Lecture Notes on a Minibinder for a DUF2283 Domain Protein

The target is a DUF2283 domain-containing protein from Planococcaceae, and the binder is a minibinder of 94 residues.

Target sequence: MNSILKVDKEVEIAYINILSSSLTGRIIKTEELEENTDFQFDLDEQDRVRGIEIFGDTFEILKDMLEIKKFELKGEKCYWGKEKSSVTHNIFYNGIELHFGNNDYTNFIGLTIIDMEKYPFTYLNEENNNYA

Starting binder sequence: GITVTITVTPGDDGRFTVVITASSDDSSALWRLLRSVREQDKDLRKSDDEEDRQLADVFSAIVMEDDRLILELDGTPAELVVLLRLLLQAFARQ

Backbone model:
């Protein structure tokens, strides 16, 4: 089963699955988010985020969020995360907007897929996939 | 345990592709290795030593895919020998 959020509490790693591995190219590199190094982006050959490795204090926020909602279309955007009412700050990265509740980017809320050409809905993780 | 498979494929112009795959029936073991790689990458990236920065580039290319850790390296034999030596030395210190 491919869930959007995988958590390994023993190793203290969370992983957010963005693109279905069956529909996209392979991961070729990882890049760190400059604003919060808890985020490591797994990138394919087209510079798309296949998934996000999450460590540190951000992992601590996510470790108890096993019931995080599926990707949902909101207009021409696709959102995953907690309710957006607490979002105050955002970071744009490779067609994805990361949402935070504070100005030092440590209170992760969720993410929105902005570039639906780079991330067509049919390529998003199978847990939210209704295109079969 | 962890099983490591190494595949070497010739490419164009005297270059080779080396694919190193680590698999395990214990997914936590692979994630633990990945965590260690990411932690070392951070330290290596800050180093003034060119070989440490080279190794950081190698570590940044180690990724988890389909429940396996995968590293793909492309280069001439001389380049690959350097990168593989650095990689082996780094893991020998684990």
């Amino acid at each position: 089963m491919n869930s959007i959020l995988k958590v390994d509490k023993e190793v203290e790693i969370a992983y957010i699955n963005i693109l279905s591995s069956s529909l996209t190219g392979r991961i070729i590199k990882t890049e760190e988010l400059e604003e919060n190094t808890d985020f490591q982006f797994d990138l394919d050959e087209q510079d798309r985020v296949r998934g996000i490795e999450i460590f540190g204090d951000t992992f601590e926020i996510l470790k108890d969020m096993l019931e995080i909602k599926k990707f949902e279309l909101k207009g021409e955007k696709c959102y995953w995360g907690k309710e957006k009412s607490s979002v105050t700050h955002n970071i744009f990265y490779n067609g994805i907007e990361l949402h935070f509740g504070n100005n030092d980017y440590t209170n992760f809320i969720g993410l929105t897929i902005i570039d639906m050409e780079k991330y067509p809905f049919t390529y998003l993780n199978e847990e939210n996939n209704n295109y079969a | 345990g962890i099983t490591v498979t190494i595949t070497v494929t010739p490419g164009d112009d005297g270059r080779f592709t080396v694919v190193i795959t680590a698999s395990s029936d214990d997914s936590s073991a692979l994630w633990r290795l990945l965590r260690s790689v990411r932690e070392q990458d951070k330290d290596l990236r800050k180093s003034d030593d060119e070989e440490d920065r080279q190794l950081a580039d190698v570590f940044s290319a180690i990724v988890m895919e389909d429940d396996r850790l995968i590293l793909e390296l492309d280069g001439t034999p001389a380049e690959l020998v350097v990168l593989l030596r650095l990689l082996l030395q780094a893991f020998a210190r684990q």

All structures and binding effects in these notes are computed predictions, not measurements.

Introducing K42E into the binder is predicted to decrease its affinity for the target. Lys42 sits on the binder's helix 1, where its side chain hydrogen-bonds to the target's Thr37, both to the backbone and to the residue's own side chain. Glu42 makes no lasting contact with the target. The loss of those hydrogen bonds probably accounts for the drop. The starting design remains the parent sequence.

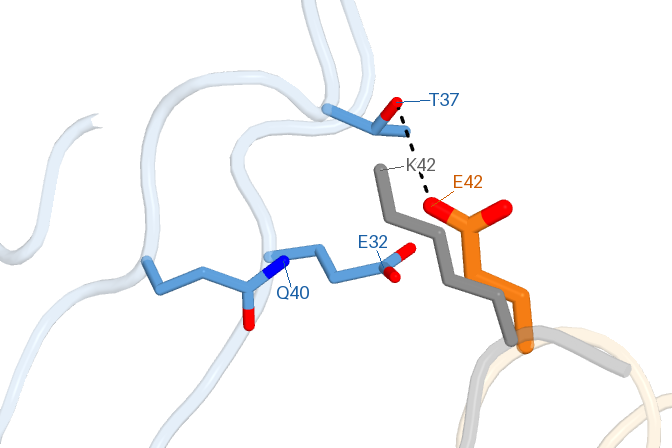
K42E, with the old side chain in gray, the new one in orange, and the target's Glu32, Thr37 and Gln40 in blue. Each close-up shows one of several predicted models, with close polar atoms joined by dashes; only those that persist from model to model count as bonds in the text.

Quick pass on R38K: it is predicted to hurt binding badly. Arg38, also on helix 1, hydrogen-bonds to the target's Thr30, packs against Thr30, Gln40 and Phe55, and forms a salt bridge with Glu53. With Lys38, the model no longer places the binder reliably, so there are no new contacts to read. Lysine keeps the positive charge, which suggests that charge alone is not enough here and that arginine's larger, more versatile head group matters. The parent sequence stays as it was.

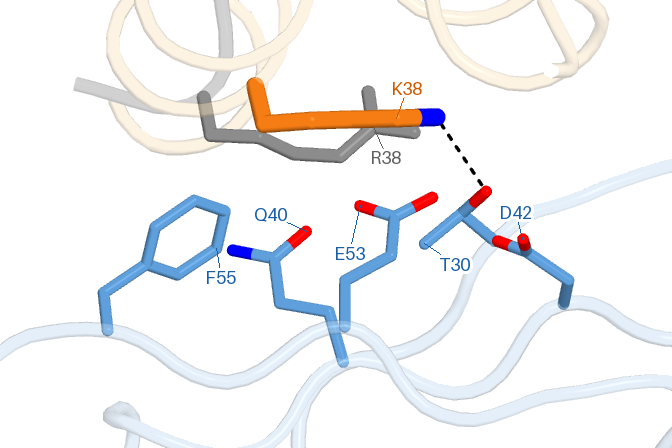
R38K, drawn with the target's Thr30, Gln40, Asp42, Glu53 and Phe55.

Here's what R38Y does to this binder: in the prediction, it lowers affinity by a large margin. The same arginine contacts are at stake, and again the model gives no dependable placement. Tyrosine is large and aromatic and could in principle pack near Phe55, but it has no positive charge to pair with Glu53, a likely part of the problem. The substitution is dropped.

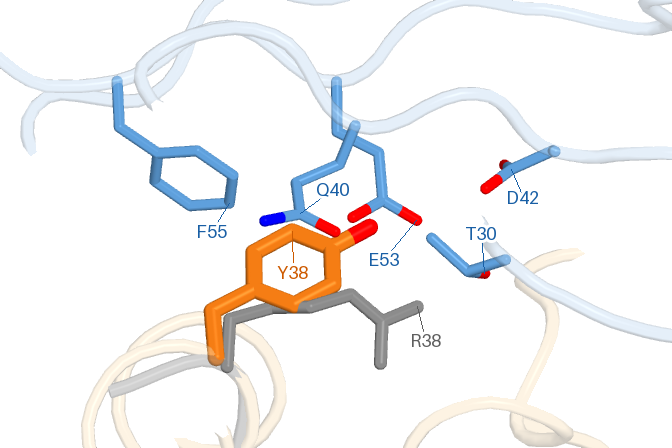
R38Y, laid onto the earlier design's pose, with the target's Thr30, Gln40, Asp42, Glu53 and Phe55.

Introducing W31I and R38L together into the binder is predicted to decrease its affinity for the target severely. Trp31, on helix 1, lies against a greasy patch of the target made of Val11, Ile13 and Tyr15, while Arg38 makes the polar and packing contacts already described. Isoleucine is greasy but smaller and not aromatic; leucine can neither hydrogen-bond through its side chain nor carry charge. The binding pose becomes uncertain, and the pair cannot tell us how the damage divides between the two sites. The parent sequence is unchanged.

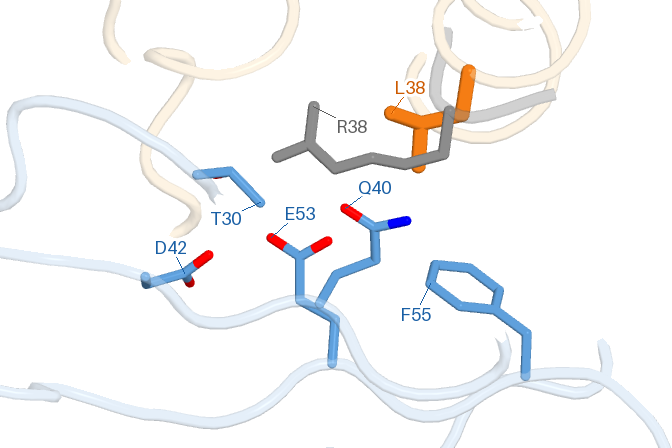
R38L, laid onto the earlier design's pose, with the target's Thr30, Gln40, Asp42, Glu53 and Phe55.

Quick pass on R45D with I62S: the pair is predicted to hurt binding badly. Arg45, on helix 1, has no lasting contact with the target in the parent sequence, and Ile62, in a loop, only grazes the target's Thr30. The new model has no trustworthy pose. So little contact is at stake that the interface does not explain a loss this large, and neither substitution can be singled out. Both are set aside.

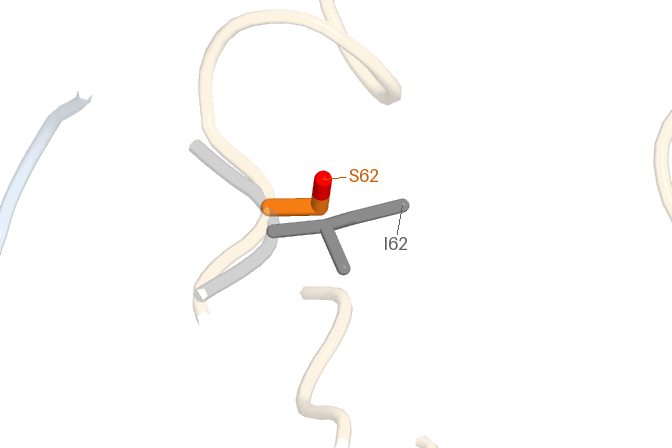
I62S, shown in its surroundings on the binder, with no target residue close enough to be drawn.

Here's what W31Q and E65P do to this binder: together, they are predicted to lower affinity by a large margin. Trp31 covers Val11, Ile13 and Tyr15. Glu65, on strand 3, packs on the target's Arg26 and Ile27, forms salt bridges with Arg26 and Arg50, and hydrogen-bonds through its side chain to the backbone of Ile27. Glutamine puts a polar group against a greasy patch, and proline has neither charge nor a hydrogen-bonding side chain. Either change could plausibly do harm, but the pair does not separate them, and the pose is lost. The parent sequence stands.

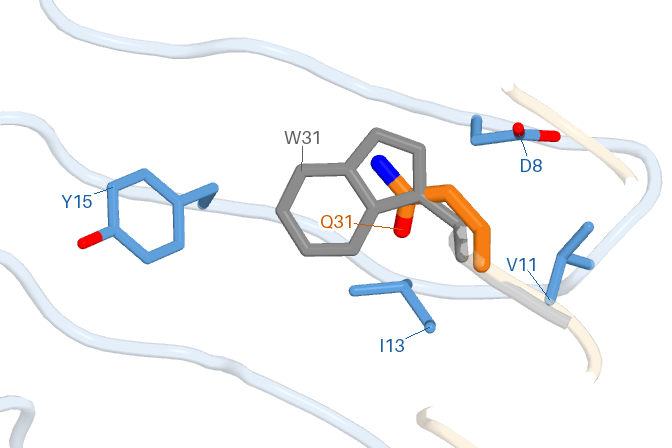
W31Q, drawn with the target's Asp8, Val11, Ile13 and Tyr15.

Introducing D41R into the binder is predicted to increase its affinity for the target. Asp41, on helix 1, has no lasting contact with the target. Arg41 hydrogen-bonds to Thr30, including its backbone, and to Gln40. Nearby, the binder's Arg45 gains a salt bridge with the target's Glu31, while Arg35 gives up its packing on Val11 and Ile13 and its hydrogen bond to the backbone of Glu12. A likely reason for the net gain is that a long, positive side chain suits a surface bearing Glu31 and Glu32 better than a short, negative one. D41R joins the parent sequence.

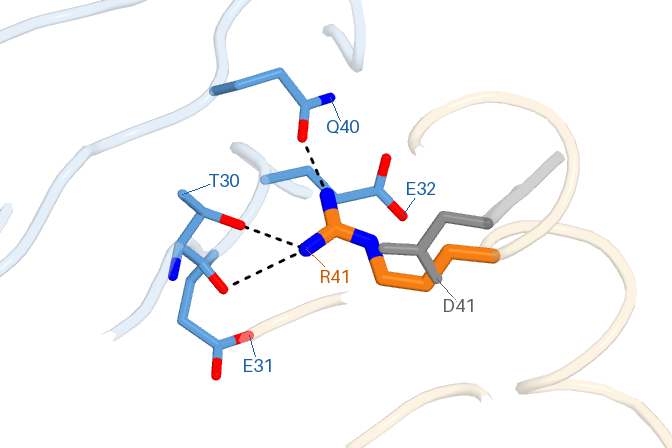
D41R, drawn with the target's Thr30, Glu31, Glu32 and Gln40.

Quick pass on S27E: it is predicted to hurt binding badly. Ser27, on helix 1, touches the target's Asp8 only lightly. Once glutamate is there, the model loses confidence in the pose. A larger, negatively charged side chain beside an acidic residue is a plausible source of trouble. Serine stays in the parent sequence.

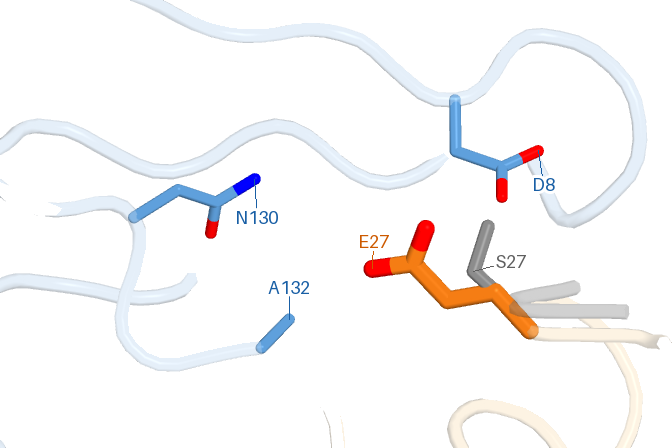
S27E, drawn with the target's Asp8, Asn130 and Ala132.

Here's what R35L does to this binder: it is predicted to keep affinity about the same. Arg35, on helix 1, hydrogen-bonds through its side chain to the backbone of the target's Val11 and packs on Phe55. Leu35 gives up the hydrogen bond but still packs on Phe55, and that retained greasy contact may be what offsets the loss. With no clear gain, the substitution is not carried forward.

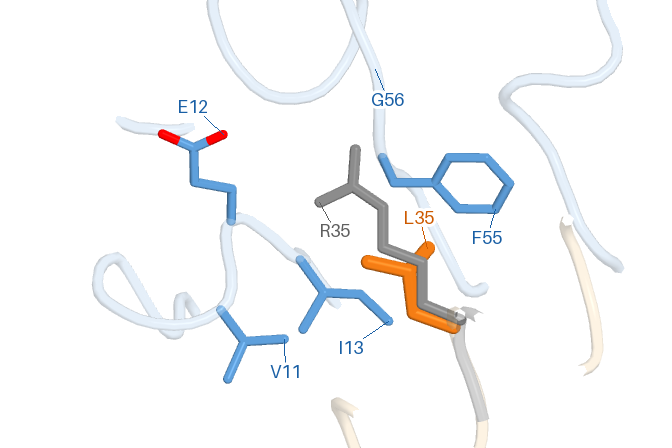
R35L, drawn with the target's Val11, Glu12, Ile13, Phe55 and Gly56.

Introducing E65I into the binder is predicted to decrease its affinity for the target by a large margin. In the current parent sequence, Glu65 packs on Arg26 and Ile27, hydrogen-bonds to the backbone of Ile27 and pairs with Arg50. Ile65 keeps only a light touch on Ile27. Elsewhere, Ser28 loses its hydrogen bond to Asp8, Trp31 its packing on Tyr15, and Glu72 its packing on Arg26. Isoleucine's side chain cannot form hydrogen bonds or salt bridges, which probably makes it a poor substitute here. Glu65 is kept.

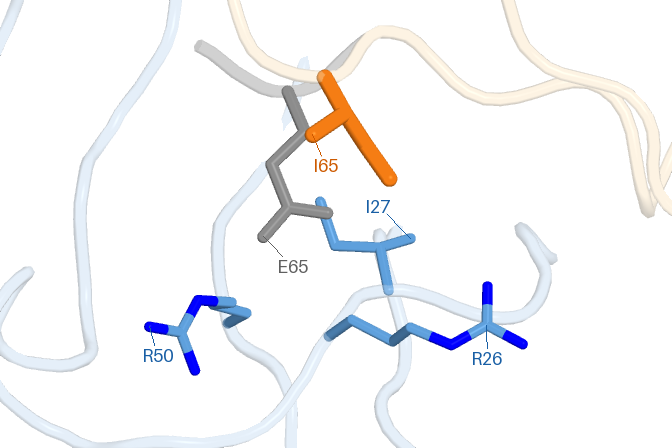
E65I, drawn with the target's Arg26, Ile27 and Arg50.

Quick pass on S27Q with M64Q: the pair is predicted to hurt binding badly. Ser27 lightly touches Asp8, and Met64, on strand 3, lightly touches Ile27 and Asp42. The resulting pose is unreliable. Gln27 has no charge, so repulsion from Asp8 cannot explain this result; added bulk at 27 or added polarity at 64 might, but the contacts do not settle it. The parent sequence remains.

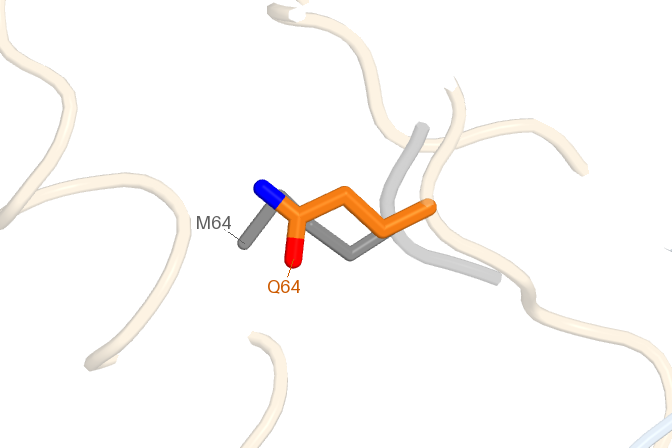
M64Q, shown in its surroundings on the binder, with no target residue close enough to be drawn.

Here's what E65Q does to this binder: it is predicted to raise affinity. Gln65 gives up the salt bridge with Arg50, but it still packs on Arg26 and Ile27, and its side chain now hydrogen-bonds to the backbone of both Gly25 and Ile27. Arg35 also regains a hydrogen bond to the backbone of Glu12. The inference is that hydrogen-bonding ability matters more at this position than negative charge. E65Q enters the parent sequence.

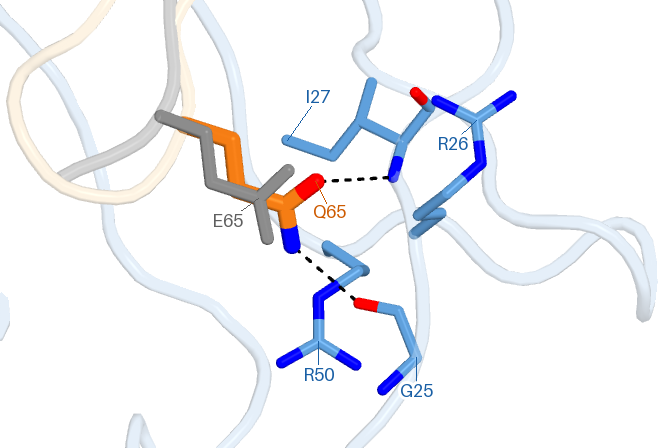
E65Q, drawn with the target's Gly25, Arg26, Ile27 and Arg50.

Introducing K42E into the binder, this time in the newer parent sequence, is predicted to leave its affinity for the target about the same. Here Lys42 only brushes Glu32 and Thr37, whereas Glu42 hydrogen-bonds to Thr37. The lysine had less to lose than in the first step, which may be why the same substitution now costs little. Lys42 is retained.

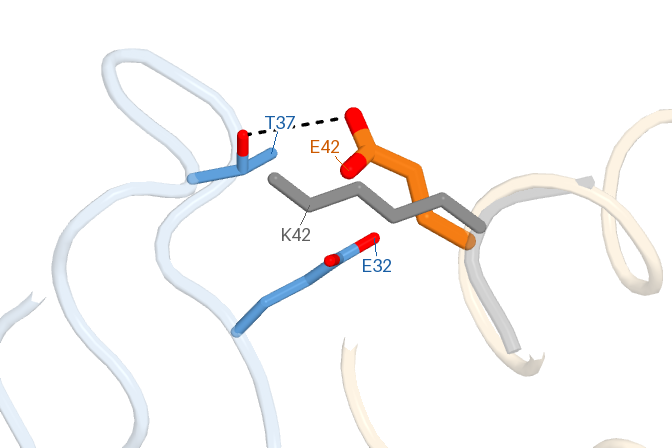
K42E in the newer parent sequence, drawn with the target's Glu32 and Thr37.

Quick pass on R41H with A61Y: the pair is predicted to help binding. Arg41 hydrogen-bonds to Thr30 and Gln40; His41 instead packs on Glu32. Ala61, on helix 2, barely reaches Ile28 and Lys29, while Tyr61 packs on Lys29. There are costs: Arg45 loses its salt bridge with Glu31, and the backbone of Ser60 loses its hydrogen bond to Thr30. Tyrosine's extra surface may contribute, but the two substitutions came together and the credit cannot be assigned. Both are carried forward.

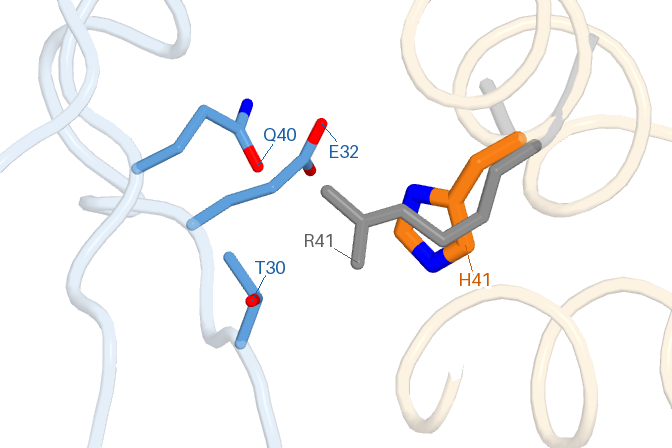
R41H, drawn with the target's Thr30, Glu32 and Gln40.

Here's what M64V does to this binder: it is predicted to keep affinity about the same. Met64 lightly touches Ile27 and Asp42; Val64 lightly touches those two as well as Tyr15 and Glu53. Leu34 gains packing on Glu53, and Arg35 gains packing on Val11 and a hydrogen bond to its backbone, yet no clear benefit follows. One greasy side chain replaces another, which fits the small effect. Met64 stays.

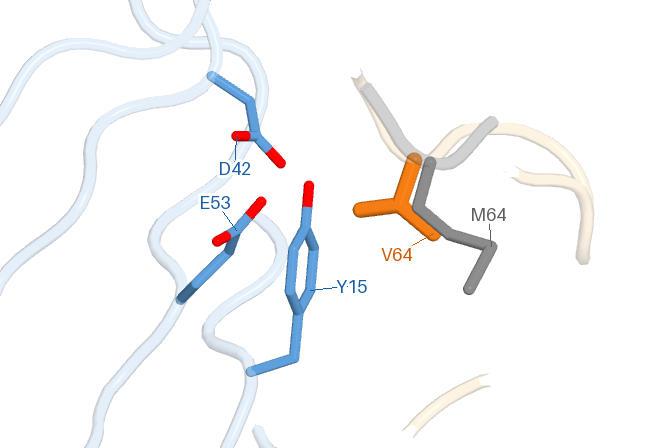
M64V, drawn with the target's Tyr15, Asp42 and Glu53.

Introducing R85A into the binder is predicted to leave its affinity for the target about the same. Arg85, on helix 3, makes no lasting contact with the target, and neither does Ala85. Arg35 picks up a hydrogen bond to the backbone of Val11, with no visible payoff. A site away from the interface would be expected to matter little. Arg85 is kept.

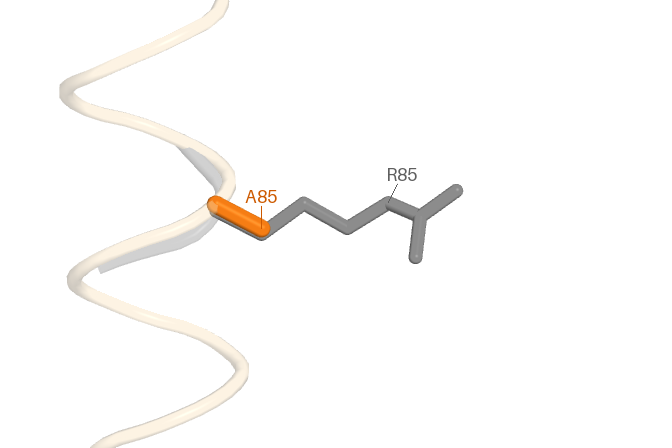
R85A, shown in its surroundings on the binder, with no target residue close enough to be drawn.

The best design overall is therefore the parent sequence that came out of the R41H and A61Y step. It differs from the start by D41H, A61Y and E65Q, and its predicted binding is far better.

Final binder sequence: GITVTITVTPGDDGRFTVVITASSDDSSALWRLLRSVREQHKDLRKSDDEEDRQLADVFSYIVMQDDRLILELDGTPAELVVLLRLLLQAFARQ

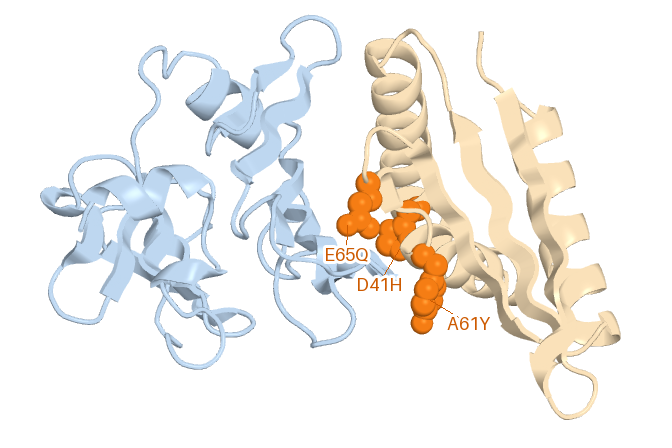
The whole final complex, with the target in pale blue, the binder in pale orange, and the side chains that differ from the start as orange spheres.

What does this target want from a binder? The predictions favor a helix 1 that sets a broad aromatic side chain, Trp31, over Val11, Ile13 and Tyr15, although both replacements tried there came with a second substitution. They favor arginine at 38 most clearly: lysine and tyrosine each fail alone, and leucine fails in a pair. At 65, they favor a side chain that hydrogen-bonds to the target's backbone and packs on Arg26 and Ile27. Glutamine does this best, glutamate serves less well, isoleucine does poorly, and proline is suspect from a paired test. Position 41 rewards replacing aspartate with a side chain that reaches the target; arginine helps alone, and histidine works alongside Tyr61. Position 27 seems best left small, with some doubt because glutamine was tested only in a pair. Lysine at 42 is a reasonable default, since glutamate there is harmful or neutral depending on the rest of the sequence. Positions 35, 64 and 85 tolerate the single changes tried, so they offer room for other design goals. The final model also relies on Arg32 pairing with Glu10, Glu72 pairing with Arg26, and Ser60 joining its backbone to that of Thr30; none of these was varied, so keeping them is the cautious choice.